Q: The target is Gp90: MRKIESKMCAAIQANIDWQSGNTSVHFDPETGVSVVRLHGNKIAEVSDNDMTIFDGGWQSVTTKSRLNALCDYFCIAGEGVFQKNYKWFVRKFVAESSITGKVYNVEDFTNGYIFA

The starting nanobody is: QVQLVESGGGLVQAGGSLRLSCAASGRTDRVAAMGWFRRAPGKEREFVATILWRLGRIFYTDSVKGRFTISRDHAKNTVSLQMNSLRPEDTAVYYCAAGDRGANYDDPEYYQYWGQGTRVTVSA

Folding the sequences together gives this model.
Amino acid sequence: MRKIESKMCAAIQANIDWQSGNTSVHFDPETGVSVVRLHGNKIAEVSDNDMTIFDGGWQSVTTKSRLNALCDYFCIAGEGVFQKNYKWFVRKFVAESSITGKVYNVEDFTNGYIFA
Amino acid sequence: QVQLVESGGGLVQAGGSLRLSCAASGRTDRVAAMGWFRRAPGKEREFVATILWRLGRIFYTDSVKGRFTISRDHAKNTVSLQMNSLRPEDTAVYYCAAGDRGANYDDPEYYQYWGQGTRVTVSA
Repeated sequence: MRKIESKMCAAIQANIDWQSGNTSVHFDPETGVSVVRLHGNKIAEVSDNDMTIFDGGWQSVTTKSRLNALCDYFCIAGEGVFQKNYKWFVRKFVAESSITGKVYNVEDFTNGYIFA
Repeated sequence: QVQLVESGGGLVQAGGSLRLSCAASGRTDRVAAMGWFRRAPGKEREFVATILWRLGRIFYTDSVKGRFTISRDHAKNTVSLQMNSLRPEDTAVYYCAAGDRGANYDDPEYYQYWGQGTRVTVSA
């Protein structure tokens, strides 16, 4: 996890506003939601019960890195966004198997995908 | 720094119930996950249950599913473990743990903060 991404996640956890370089967090105390922006474009909304992700209009390496840092902090290992054949996918944990360990499902990435 | 204070251990007969509680204080803005591990005499520390602090996702080791319930109280920064239908094999020192990420919920290496432990003894 990059230093900027650790600070981003800490700001969300602390329910505070934060900005560094191209990345910002805005906490709305009325809703309890933190909004994450990269280059001014929304890439995530983090509430008390779920996290909604967006590509911010540009599926860049940096956007994927930020989203994966959020998943690493707020979700579990292996959940996140990856690219295959120039297309983004989401990996989500399904179950623990005694044979294979942690089992994941793969879905197409869509703006507004929810981790809950 | 995060400090964890456990309570609720004791002696109980098989089939009985206990409720453990763990209160977090200090830099709780760094707590992404809280959970319980246990160490039986002569054994290694093993995972019992974890809750991801922000999103509320819950994980249990198989041997306690359906008997133990983990819960959180955001206002008090407290996690609790309700232990029902206790068995002699549940006898252990139970440790509250907190980690700065939710990544590997069942791996004690991913938890930076630990309570002192509270003893649970389940008699036959």

A: Every structure and outcome here is a computed prediction, with nothing measured in a lab.

Q: Numbering sequentially along each chain, the binder's F59 lies in CDR2 and rests against target I76 and F93. What does F59P do?

A: It is predicted to bind more weakly, so the starting design stays. No reliable bound arrangement emerges. Proline removes the aromatic ring and constrains the backbone, and either could be responsible.

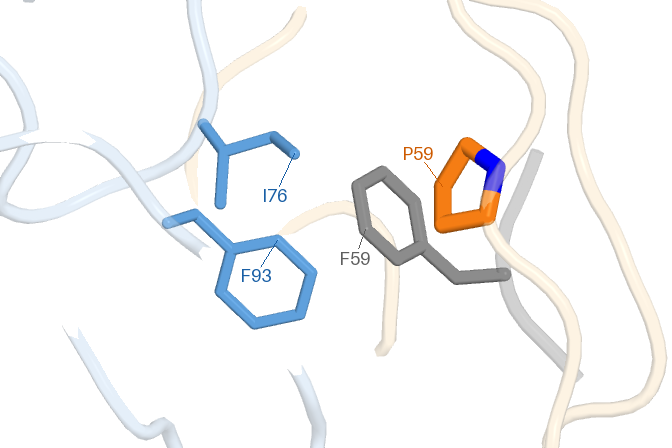
F59P beside target I76 and F93, with the old side chain gray, the new one orange and target residues blue. Only one of the repeated predictions is pictured each time, with dashes for its possible hydrogen bonds; the text goes by what most predictions agree on, which may be fewer bonds.

Q: In CDR1, A32 touches target Y73. How does A32L fare?

A: It scores above the start and becomes the best design so far. Leucine still meets Y73, and its larger nonpolar surface may cover the ring better. Elsewhere, binder Y105 gains contact with target F93, while binder D29 and R54 stop packing against target A14 and S47, respectively.

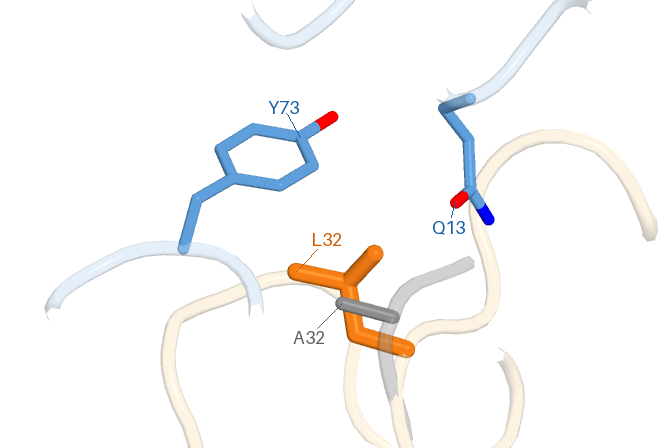
A32L with target Q13 and Y73.

Q: Y105 in CDR3 lies against target I76, F93 and K102 and hydrogen-bonds to E96. What about Y105W?

A: This mutant is computed to be strongly unfavorable, and tyrosine stays. Tryptophan touches target I76, E96 and K102 but loses the hydrogen bond and the F93 contact. The site may suit tyrosine's smaller ring and hydroxyl better.

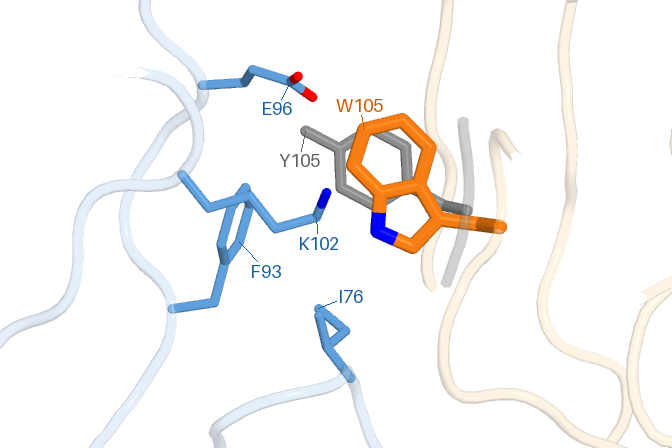
Y105W among target I76, F93, E96 and K102.

Q: R57 in CDR2 forms a salt bridge with target E79 and touches A116. What happens with R57N?

A: Predicted binding is far weaker, so arginine is kept. The mutant has no dependable placement on the target. Asparagine is short and neutral, so it probably cannot replace the charge pairing with E79.

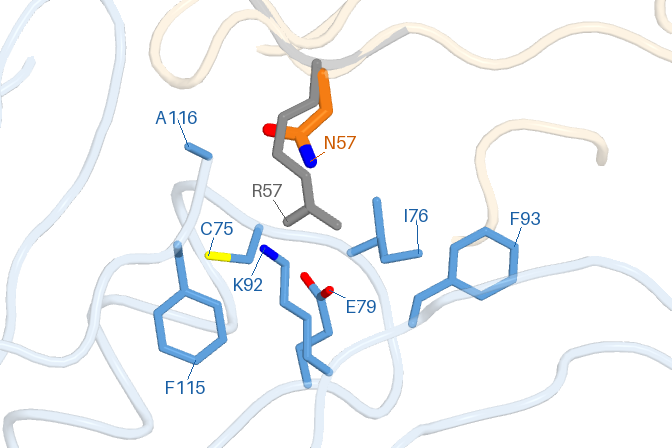
R57N laid onto the earlier design's pose, with target residues including E79 and A116.

Q: R54 in CDR2 hydrogen-bonds to target N15 and the backbone of I12, V46 and S47. It also lies against V46 and F74 and forms a salt bridge with D48. And R54K?

A: It is predicted to bind more tightly, making A32L+R54K the best design so far. Lysine gives up the backbone bonds to V46 and S47 but keeps the other contacts. Lost bonds do not explain a gain, though the smaller charged tip may fit more comfortably.

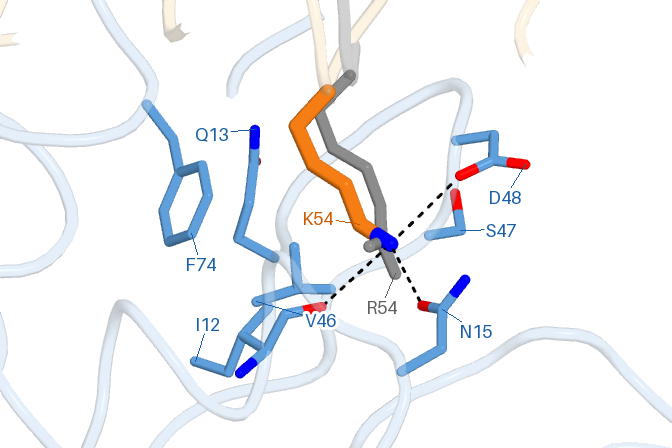
R54K with target I12, N15, V46, S47, D48 and F74.

Q: That lysine now engages target I12, N15, V46, D48 and F74. What does K54Y do?

A: It scores far below the best design so far, and lysine stays. Tyrosine touches target Q13 and F74, without the salt bridge or lysine's hydrogen bonds. Binder V31 also loses its bond to target Q13, although binder R72 gains one to target N49. The site seems to want a flexible, positive side chain.

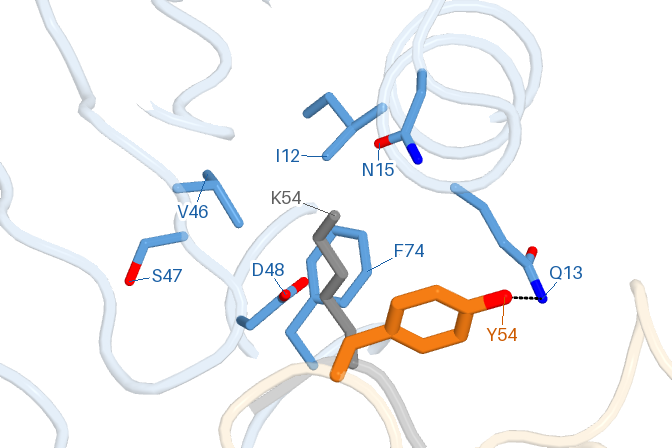
K54Y with target I12, Q13, N15, D48 and F74.

Q: A103 in CDR3 makes a backbone-to-backbone hydrogen bond with target A77. How does A103R compare?

A: Predicted binding is about the same, so alanine is retained. Arginine preserves the bond and adds packing against A77. A main-chain interaction may explain why such different side chains serve equally.

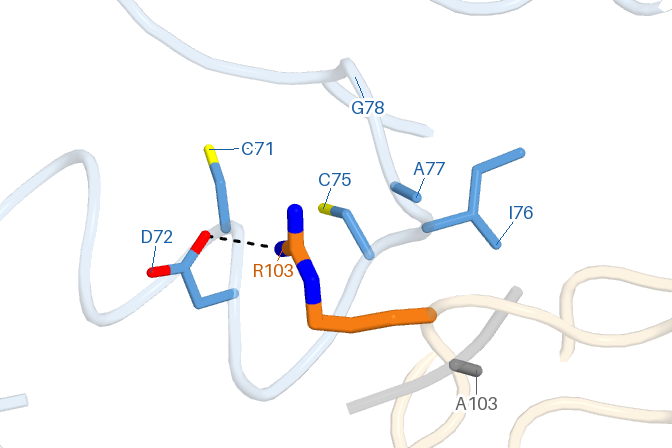
A103R near target C75, I76, A77 and G78.

Q: Back in CDR1, L32 rests on target Y73. What about L32I?

A: The substitution is computed to be unfavorable and is dropped. Isoleucine still touches Y73, so the contacts do not explain the result. Branching closer to the backbone may make for a poorer fit.

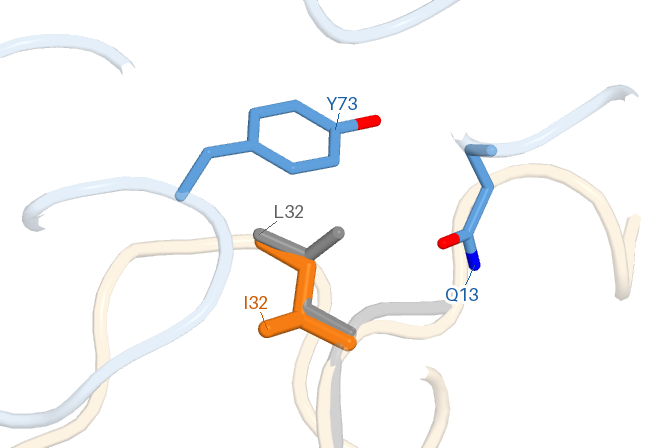
L32I beside target Q13 and Y73.

Q: And L32M, replacing the same leucine against target Y73?

A: It scores below the leucine design, which stays. Methionine reaches target Q13, Y73 and F74, but in CDR3, binder N104 and Y105 lose their hydrogen bonds to target K102 and E96, respectively. Leucine's shape may matter more here than reaching additional neighbors.

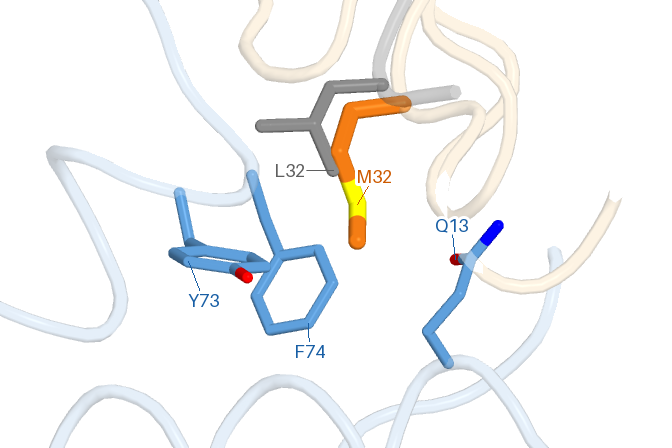
L32M with target Q13, Y73 and F74.

Q: Binder Y105 still contacts target I76, F93 and K102 and bonds to E96. What does Y105K give?

A: Much weaker predicted binding, so it is set aside. Lysine only grazes target I76 and A77 and forms no salt bridge with E96. Together with the tryptophan result, this suggests a need for a ring of about tyrosine's size.

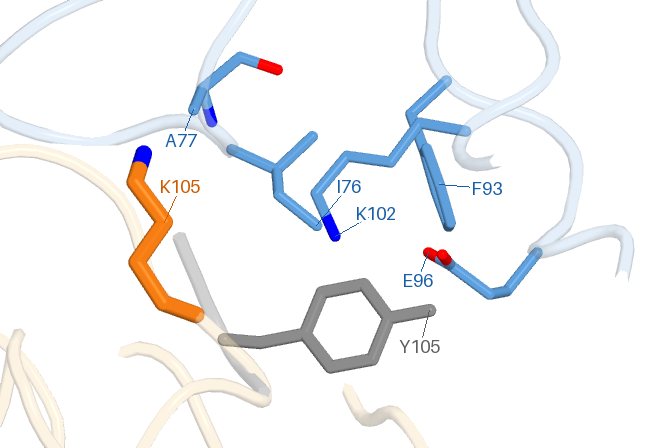
Y105K with target I76, A77, F93, E96 and K102.

Q: L52 in CDR2 sits against target C75 and I76. How does L52E do?

A: It is computed to be highly unfavorable, and leucine remains. The prediction settles on no trustworthy complex. Burying a negative charge against these nonpolar residues would probably be costly, since glutamate must shed its surrounding water.

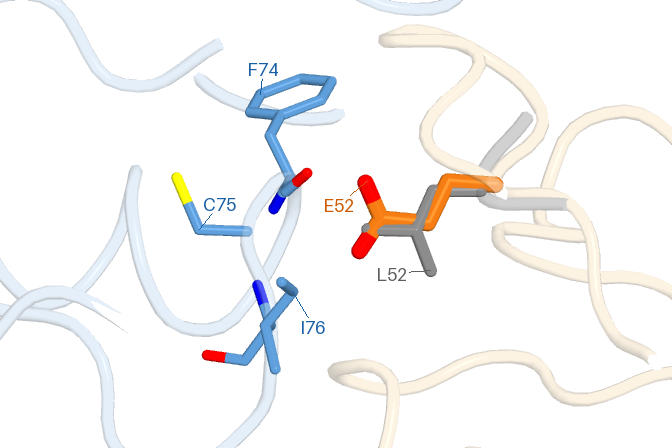
L52E near target F74, C75 and I76.

Q: What if binder F59, on target I76 and F93, is changed by F59T?

A: That mutant falls far below the best design so far and is not kept. Threonine hardly reaches either residue. Binder Y105 also loses contact with target I76, although binder R57 gains it. Since proline is disfavored too, the large hydrophobic ring is probably what counts.

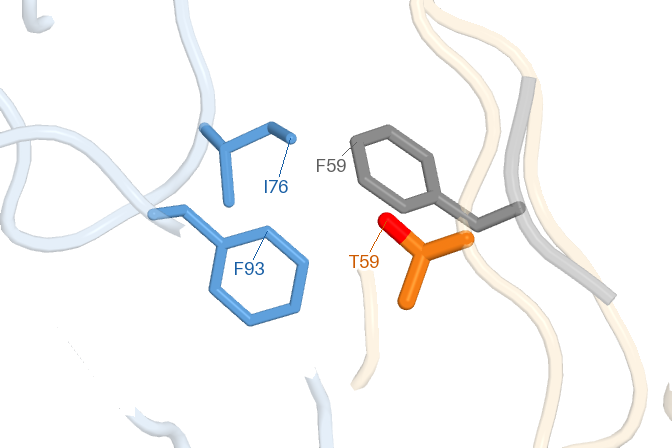
F59T beside target I76 and F93.

Q: R101 in CDR3 has no consistent contact with the target. What does R101S do?

A: It is computed to be favorable, and A32L+R54K+R101S becomes the best design so far. Serine makes no lasting contact either. Binder L32 gains packing with target Q13, and binder A103 with target A77, while binder L52, N104 and Y105 lose contacts with target I76, K102 and F93, respectively. These mixed shifts give no clear explanation, but the loop may settle differently with a smaller residue.

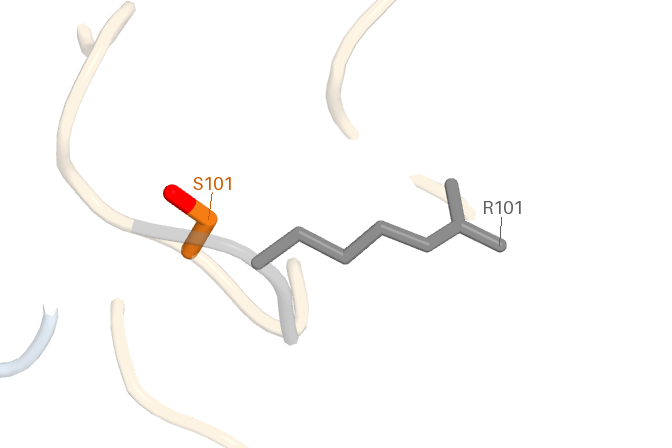
R101S, with no target residue close enough to be drawn.

Q: L55 in CDR2 nestles against target D50, M51 and F74. What about L55V?

A: It is predicted to bind more weakly, so leucine stays. Valine keeps D50 and F74 and adds a backbone hydrogen bond with D50, but loses M51. The shorter side chain probably leaves this largely hydrophobic patch underfilled.

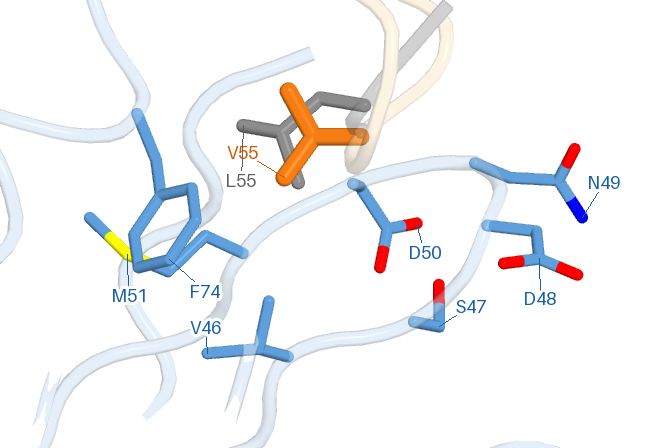
L55V with target residues including D50, M51 and F74.

Q: G102 in CDR3 just brushes target C75 and I76. How does G102D fare?

A: It scores far below the glycine design and is discarded. With no reliable bound structure, the cause is uncertain. There may be no room for a charged side chain, or the loop may need backbone angles that glycine adopts most easily.

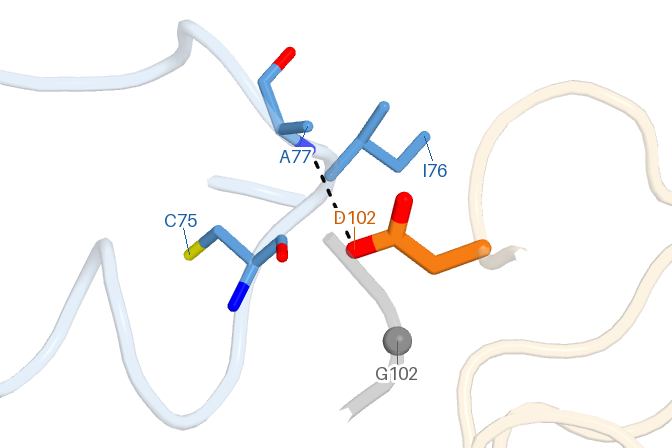
G102D near target C75, I76 and A77.

Q: Q112, also in CDR3, makes no stable contact with the target. And Q112K?

A: Predicted binding is essentially unchanged, and glutamine stays. Lysine does not engage the target either, so its charge is probably too distant to matter.

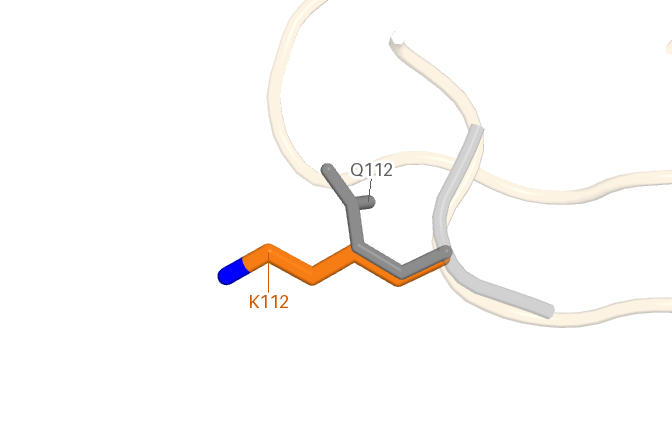
Q112K, with no target residue near enough to show.

Q: Binder L55 still lies against target D50, M51 and F74. What does L55N do?

A: The mutant is predicted to bind far more weakly and is not carried forward. No convincing bound arrangement is found. Asparagine is close to leucine in size but polar, so alongside valine it suggests that both reach and hydrophobicity matter here.

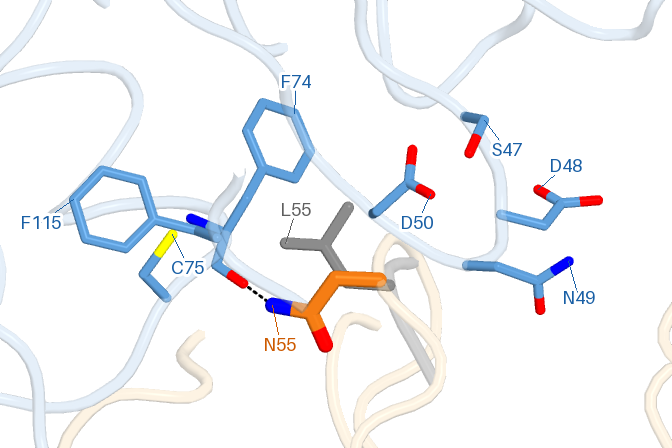
L55N with target residues including N49, D50 and F74.

Q: Which design is best overall?

A: A32L+R54K+R101S, which scores far above the start and has a confidently predicted interface: QVQLVESGGGLVQAGGSLRLSCAASGRTDRVLAMGWFRRAPGKEREFVATILWKLGRIFYTDSVKGRFTISRDHAKNTVSLQMNSLRPEDTAVYYCAAGDSGANYDDPEYYQYWGQGTRVTVSA

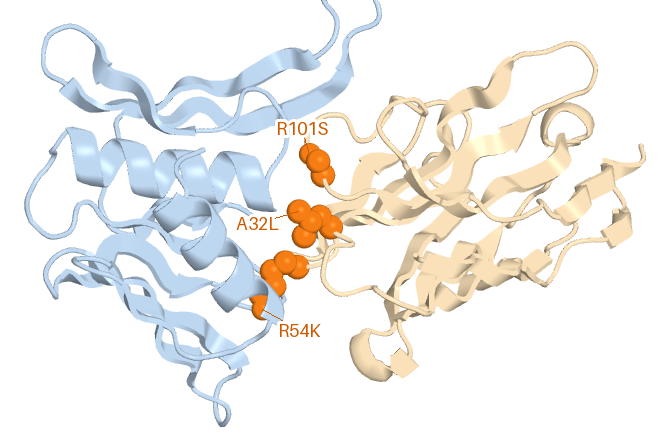
The final complex, with the target pale blue, the binder pale orange and the side chains that differ from the start as orange spheres.

Q: What does this target want from a binder?

A: The predictions favor nonpolar packing along target Y73 to I76 and on M51 and F93, flanked by charge pairs. In the binder, that means leucines at 32, 52 and 55, phenylalanine at 59 and tyrosine at 105. Positive side chains at binder 54 and 57 pair with target D48 and E79, with lysine preferred to arginine at 54. In CDR3, the predictions favor glycine at 102 and serine over arginine at 101, while 103 and 112 tolerate the positive residues tried.

They disfavor charged or polar replacements at the binder's packing positions, loss of either positive charge, and aspartate at 102. Even similar side chains can lower predicted binding, as with isoleucine or methionine at 32, valine at 55 and tryptophan at 105, so shape appears to matter along with chemical class.